Nanobody variants against a DUF4440 domain-containing protein

The target was a DUF4440 domain-containing protein from Actinomycetes.

Target sequence: MIPAPEPRIIREIEDHHAVLERWLGTVADPALLTEFIGAHTADFSLVTTDGHVVSGDQLADSLRGAGGAVPGLRVVITAVEVQIATAEVAIARFTETHHTETGTGSGVRVVTAVLIPAPAARNGLRWRSVHETLRTD

Starting nanobody, numbered sequentially: QVQLVESGGGMVQPGGSLRLSCAASGFTFSIYGMSWVRRAPGKGPEWVSTIYPFTGETNYADSVKGRFTISRDNAKNTLYLQMNSLKPEDTALYYCAAELFLVNLTHWGQGTQVTVSS

Here is the predicted structure of the unmutated complex.
């Protein structure tokens, strides 16, 4: 197996958050939710900014009710650093901020993501794990 | 349209109890983290308690631990704060707040007044 190229890893990070942005921020097209959920591995987990561990199933259940919940949401990804890229895993660090019709969300999320090669996936990658921390100011 | 409407405030003597409610509408209540925040006269906001959306885990400020209980009823879209053994220093305007864990955005209610005096 060949390591995923850095531009493809960056593209996947951007595409994944673009799908989330559209699901939460616009008319709730069920295909967006299906695409978002399908981008994760079966054993995916997320550590929230509060330190809670959320399973892929819990995340999916929450998102089913959240279509259009944040009108005009923009999710801005910056400072992407691919720290590891092997034939078996990609690990990246990035910064995530949020804007809405009524203003900018407070704080900056600093995110570590673990991505697994998956040839059938949209960018050849699926999300295995996400760990988020919140940096105020 | 997002709304958070607090109720259940009032005047009570020290040692008394009150139960606050926060009725939510215009968003999917069950996926939001819910908090109580209070503002005493002449002071800035003070976090009181949070209940998390997925685990139901609760957390409290040290000043209220053992006296206050936060809870939620997702079927009724309502957040509660049971306040027991009330003290004069609990006098404040109590707000509920809703925060979606995927997005750094907080919705606030208008507040309900709690006054504890003899």
């Amino acid at each position: 197996m060949i390591p995923a190229p850095e531009p493809r890893i960056i593209r996947e990070i951007e595409d994944h958050h673009a799908v989330l942005e559209r699901w939460l921020g616009t008319v709730a097209d069920p295909a967006l939710l299906t695409e978002f959920i399908g981008a994760h591995t079966a054993d995916f987990s997320l550590v929230t900014t509060d330190g809670h561990v959320v399973s892929g199933d819990q995340l999916a259940d929450s998102l089913r009710g959240a279509g259009g919940a944040v009108p005009g949401l923009r999710v801005v990804i910056t400072a992407v650093e691919v720290q590891i890229a092997t034939a078996e895993v990609a690990i990246a660090r990035f910064t995530e901020t949020h804007h809405t019709e009524t203003g900018t969300g407070s704080g900056v999320r600093v995110v570590t993501a673990v991505l697994i090669p998956a040839p059938a996936a949209r960018n050849g990658l699926r999300w295995r794990s996400v760990h988020e921390t919140l940096r105020t100011d | 349209q997002v709304q958070l409407v607090e109720s259940g405030g009032g005047m009570v003597q020290p040692g008394g109890s009150l139960r606050l409610s926060c009725a939510a509408s215009g968003f999917t209540f069950s996926i939001y983290g819910m908090s109580w925040v209070r503002r005493a006269p002449g002071k800035g906001p003070e976090w009181v308690s949070t209940i998390y959306p997925f685990t139901g885990e609760t957390n409290y400020a040290d000043s209220v631990k053992g006296r206050f209980t936060i809870s939620r009823d997702n079927a009724k879209n309502t957040l509660y704060l049971q306040m027991n053994s009330l003290k004069p220093e609990d006098t404040a305007l109590y707000y509920c707040a809703a925060e979606l864990f995927l997005v750094n955005l907080t919705h606030w209610g208008q507040g309900t007044q709690v006054t504890v005096s003899s």

No experiments were involved; all structures and binding outcomes were computational predictions.

The first trial made Ile31→Val/Thr55→Ser in the binder. Ile31 in CDR1 had rested against target Ser62 and Ala66, while Thr55 in CDR2 had no stable contact. According to the prediction, the binder held the target no better or worse, and the substitutions were dropped. Val31 kept only Ser62 and Ser55 stayed free, suggesting that this small trimming was tolerated.

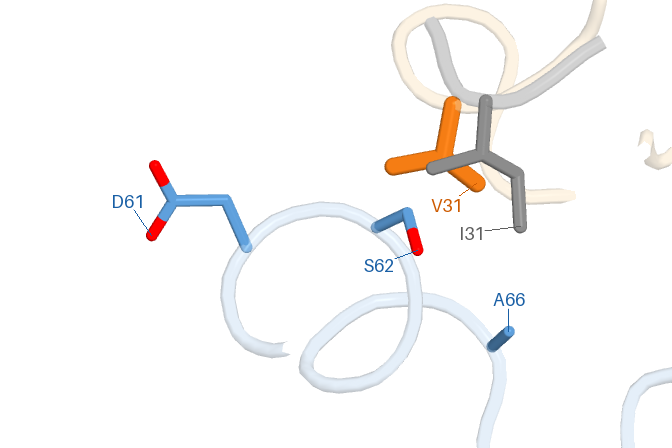
Ile31→Val, with the old side chain gray, the new one orange, and target Asp61, Ser62 and Ala66 blue. Each close-up shows one of several predicted models, with close polar atoms joined by dashes; the description keeps to bonds found in a majority of the models.

Gly33→Lys added a side chain at a CDR1 position with no steady contact. Modelled binding rose, making this the best design so far. Lys33 formed a salt bridge with target Asp50, and this pairing of opposite charges probably explained the gain.

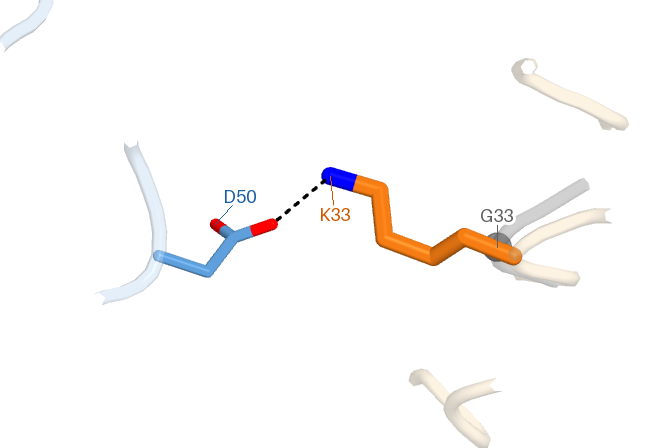
Gly33→Lys with target Asp50.

Phe101→Leu/Asn104→Asp altered CDR3. Phe101 had contacted target Leu46, Thr48, Val54, Leu59 and Ser62; Asn104 had hydrogen-bonded to target His98, Ser106, Gly107 and Arg109. Predicted binding remained comparable, and neither substitution was kept. Leu101 reached only Val54, while Asp104 retained bonds to His98, Ser106 and Gly107, perhaps because it shares asparagine's shape. The contacts did not explain why the lost packing cost so little.

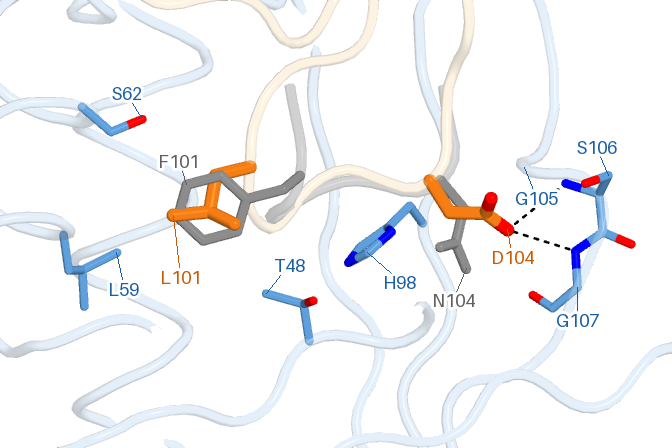
Phe101→Leu/Asn104→Asp with target Thr48, Leu59, His98 and Ser106.

Thr28→Ala/Tyr52→Arg/Leu102→Arg changed one residue in each CDR. Thr28 had hydrogen-bonded to the target Gly65 backbone, Tyr52 had lain against target Asp50 and His52, and Leu102 against target Leu59 and Leu63. The variant was predicted to bind far less tightly. Ala28 and Arg52 made only marginal contact. Arg102 formed salt bridges with target Glu96 and Glu132, but sat among leucines and near target Arg109, where charge burial and repulsion may have outweighed them.

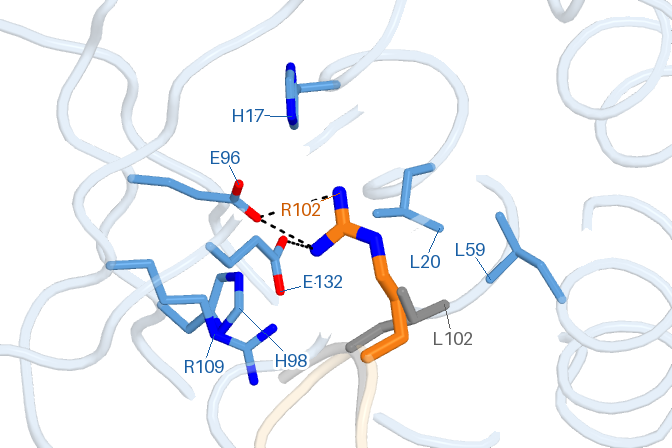
Leu102→Arg with target Leu59, Glu96, Arg109 and Glu132.

Ile31→Leu/Lys33→Tyr/Glu57→His followed. Ile31 had touched target Ser62, Gly65 and Ala66, Lys33 had paired with target Asp50, and Glu57 in CDR2 had hydrogen-bonded to target His52. The prediction made this binder worse at holding the target. Leu31 kept only Ser62, Tyr33 met Asp50 without a charge, and His57 had no stable partner. Losing both polar links plausibly contributed.

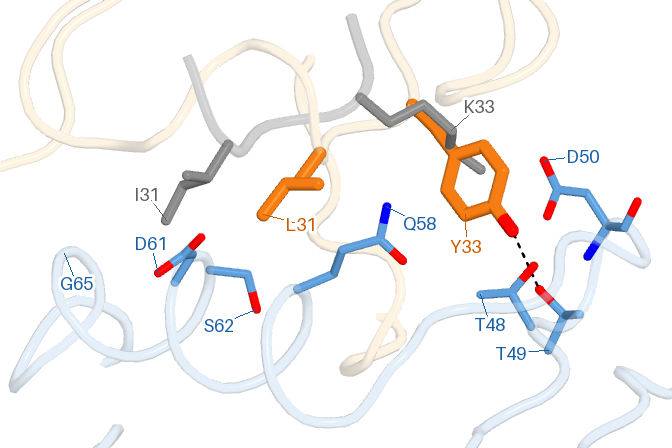
Ile31→Leu/Lys33→Tyr with target Asp50, Ser62 and Gly65.

Glu57→Asp shortened the side chain that bonded to target His52. Binding held steady in the model, and Glu57 was retained. Asp57 only grazed His52, suggesting that this hydrogen bond contributed little.

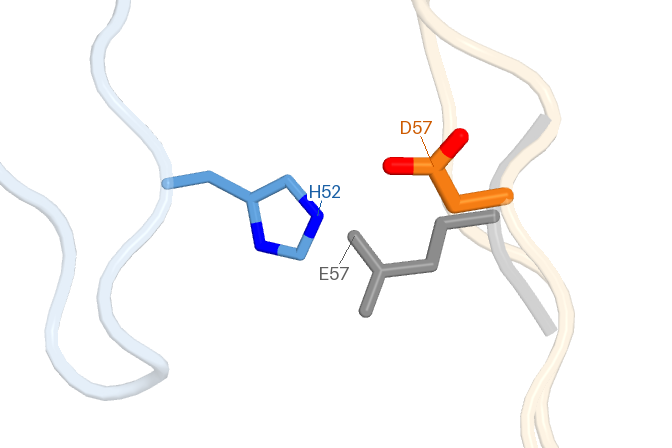
Glu57→Asp with target His52.

Tyr52→Asn/Asn104→Gln replaced the ring beside target Asp50 and His52 and lengthened the amide bonded to the target's Ser106–Gly107 loop. Computed binding deteriorated. The binder shifted, with Asn52 bonding to target His52 and Gln104 keeping target His98 and Arg109 but losing the loop. The longer amide may have fitted poorly, although the missing ring could also have mattered.

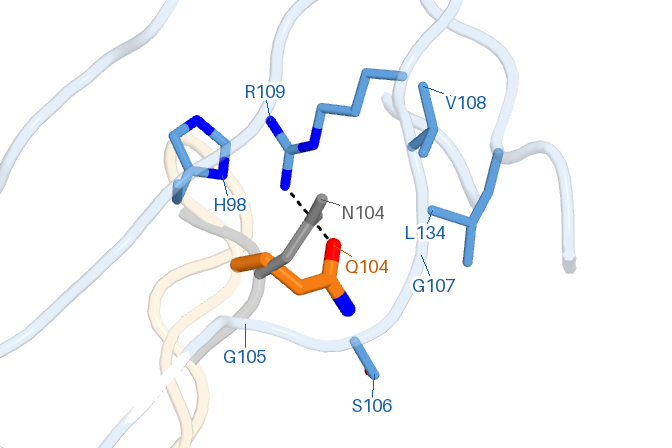
Asn104→Gln with target His98, Ser106, Gly107 and Arg109.

In Phe54→Leu/Thr55→Leu/Val103→Tyr, the two original CDR2 residues had lightly touched the target, Phe54 at Gln58 and Ser62, and Thr55 at His52. Val103 in CDR3 had packed against target Leu73 and His98. The variant was expected to bind much less tightly. No reliable binding arrangement emerged, so crowding by the bulky tyrosine remained a conjecture.

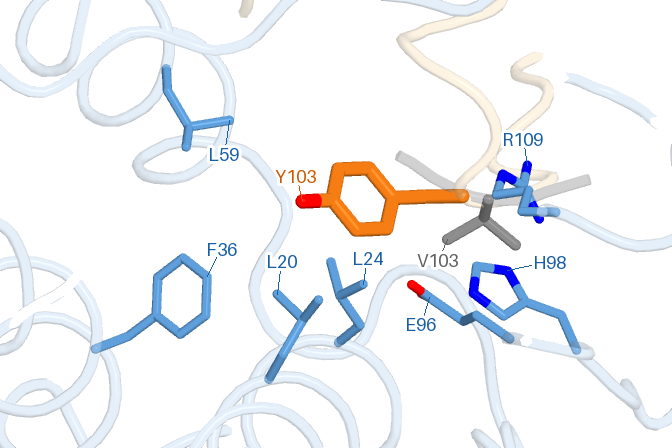
Val103→Tyr with target Leu24, Leu59 and His98.

Lys33→His/Tyr52→Thr/Val103→Tyr changed both binder residues touching target Asp50, along with the valine beside target Leu73 and His98. According to the prediction, the binder became far worse at holding the target. It again could not be placed with confidence. Tyr103 was common to both such cases, but removing the lysine and the CDR2 ring offered other explanations.

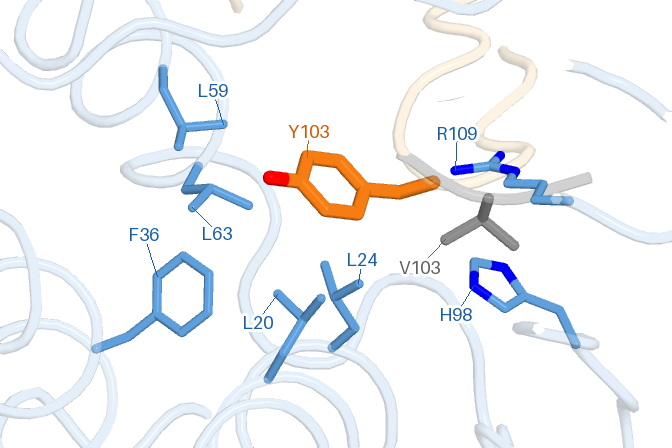
Val103→Tyr with target Leu24, Leu63 and His98.

Thr55→Val/Leu100→Ile/Leu102→Phe came next. Thr55 had brushed target His52, Leu100 in CDR3 had contacted target Leu24 and Ala66, and Leu102 had met target Leu59 and Leu63. Modelled binding dropped. Phe102 added Leu24, but Val55 had no steady partner, Ile100 only skimmed target Val70, and binder Val103 lost target Leu73. Branching near the backbone at position 100 may have disturbed CDR3 packing.

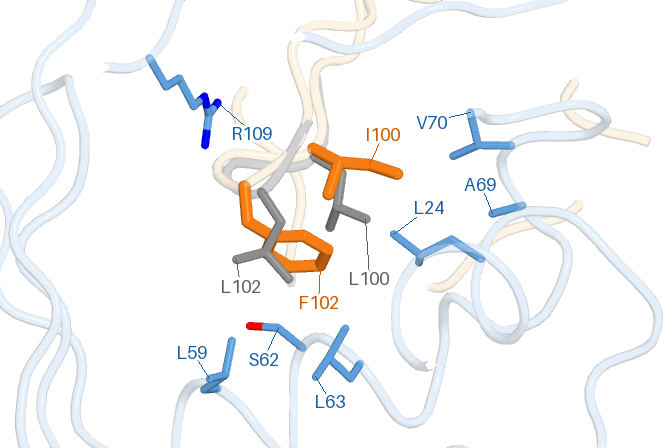
Leu100→Ile/Leu102→Phe with target Leu24, Leu59, Leu63 and Val70.

Asn104→Leu alone replaced the residue hydrogen-bonded to target His98, Ser106, Gly107 and Arg109. Predicted binding deteriorated. Leu104 lay against target Arg109 and Leu134 but kept only a backbone bond to Ser106. Nonpolar contact apparently could not replace the amide's hydrogen bonds.

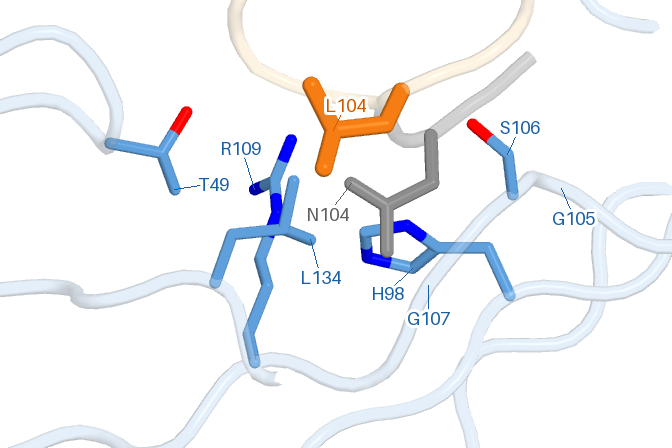
Asn104→Leu with target Ser106, Arg109 and Leu134.

Tyr52→Lys/Phe54→Leu/Asn104→Gln exchanged the CDR2 rings near target His52 and Gln58, respectively, and the asparagine beside target His98. The variant was computed to bind far less tightly. Its placement was too uncertain to assign contacts, though the result echoed earlier losses involving these positions.

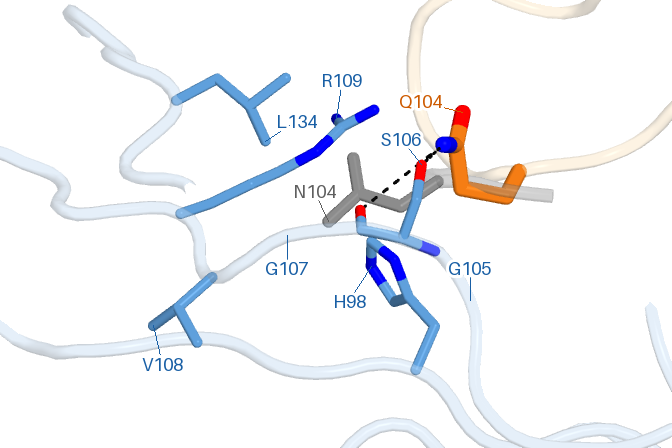
Asn104→Gln with target His98, Gly105 and Arg109.

Tyr32→Arg/Tyr52→Ser removed a CDR1 tyrosine that grazed target Ala69 and the CDR2 tyrosine against target Asp50 and His52. The predicted hold on the target was much worse. The binder moved, leaving Arg32 scarcely touching target Ser62, Ser52 without a stable partner, and binder Glu99 near target Asp50. Lost aromatic packing and repulsion between the acids were plausible causes.

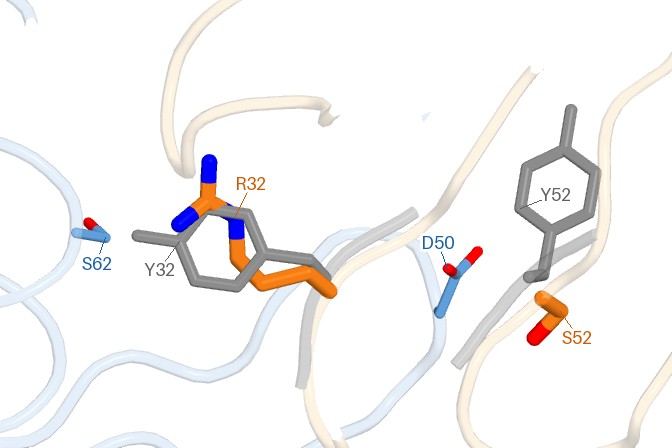
Tyr32→Arg/Tyr52→Ser with target Asp50 and Ser62, the old binder superimposed on the new pose.

Thr28→Ser/Ile31→Gln/Asn104→Val altered two CDR1 residues touching target Gly65 and the asparagine bonded to the target's Ser106–Gly107 loop. Binding fell in the model. Ser28 lost the bond to Gly65, Gln31 met target Asp61 and Ser62, and Val104 merely rested against Ser106. As with leucine at 104, the missing hydrogen bonds probably contributed.

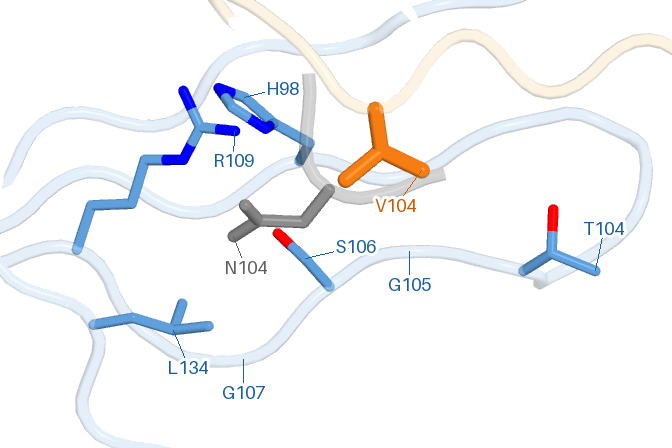
Asn104→Val with target His98, Ser106 and Gly107.

Tyr52→Trp/Leu102→Phe/Val103→Ile enlarged three side chains, which had contacted target Asp50 and His52, Leu59 and Leu63, and Leu73 and His98, respectively. Predicted binding improved, and this became the best design so far. Trp52 spanned target Thr48, His52 and Val54, while Phe102 and Ile103 both reached target Leu24. Fuller hydrophobic packing was the likely reason, though no single substitution could be credited.

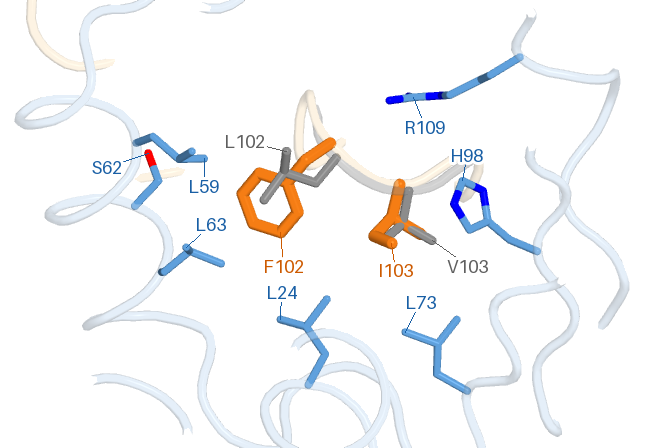
Leu102→Phe/Val103→Ile with target Leu24, Leu63, Leu73 and His98.

Thr28→Gln/Ile31→Val/Leu100→Val was made on that design. Thr28 had bonded to target Gly65, Ile31 had covered target Ser62, Gly65 and Ala66, and Leu100 had brushed target Ala66 and Val70. The variant was expected to bind less tightly. Gln28 preserved the bond, Val31 kept only Ser62, and Val100 just reached target Arg109. Because Val31 had been tolerated earlier, branching near the backbone at 100 was again a possible cause.

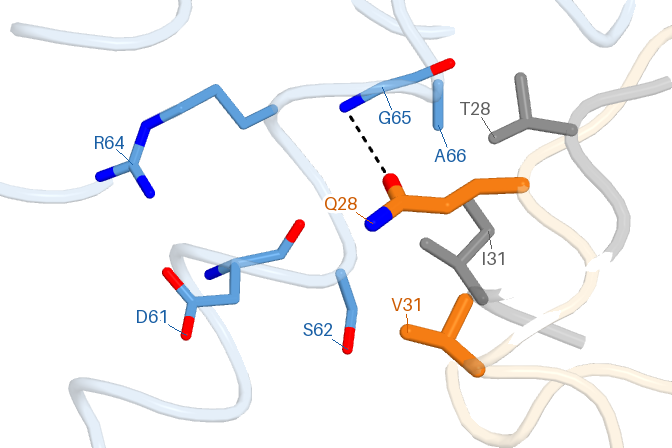
Thr28→Gln/Ile31→Val with target Ser62, Gly65 and Ala66.

Thr55→Ala/Ile103→Val trimmed a threonine that grazed target Gln58 and an isoleucine against target Leu24, Leu73 and His98. According to the prediction, the binder held the target better, and both substitutions were kept. Ala55 had no steady contact, and Val103 met target Val70. Binder Phe54, Glu57 and Phe102 gained target Val54, Gln58 and Ala66, respectively, while binder Thr28 and Phe102 lost hydrogen bonds. These mixed changes did not clearly explain the gain.

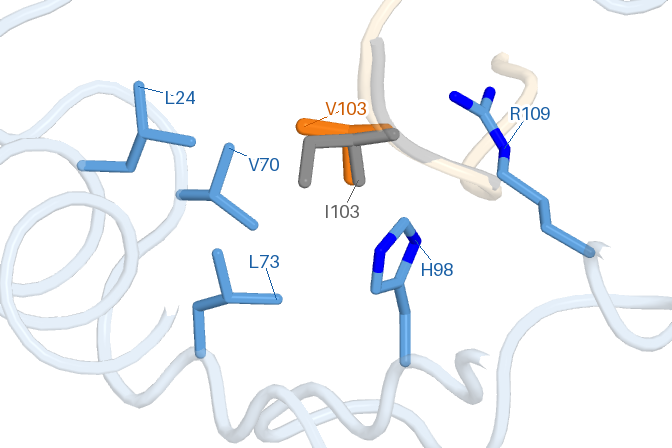
Ile103→Val with target Leu24, Val70, Leu73 and His98.

This variant was the best overall, with a confidently modelled interface and far better predicted binding than the start. It carried Gly33→Lys/Tyr52→Trp/Thr55→Ala/Leu102→Phe, position 103 having returned to valine.

Final sequence: QVQLVESGGGMVQPGGSLRLSCAASGFTFSIYKMSWVRRAPGKGPEWVSTIWPFAGETNYADSVKGRFTISRDNAKNTLYLQMNSLKPEDTALYYCAAELFFVNLTHWGQGTQVTVSS

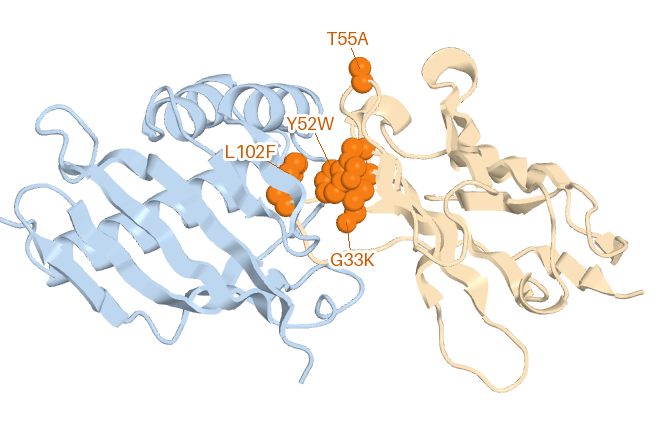
The final complex, with the target pale blue, the binder pale orange and side chains differing from the start as orange spheres.

Overall, the predictions favored a binder with lysine at 33 to pair with target Asp50, a large aromatic at 52 against target Thr48 and His52, and hydrophobic residues at 101 and 102 against the surface around target Leu59. At binder position 104 they favored a short polar side chain, asparagine or possibly aspartate, able to hydrogen-bond to the target loop around Gly107. The best design also retained Ile31, Phe54 and Leu100 and had small residues at 55 and 103. The predictions disfavored nonpolar residues or glutamine at 104, nonaromatic residues at 52, arginine at 102, tyrosine at 103, leucine at 54, and isoleucine or valine at 100, although among these only Asn104→Leu was tested alone.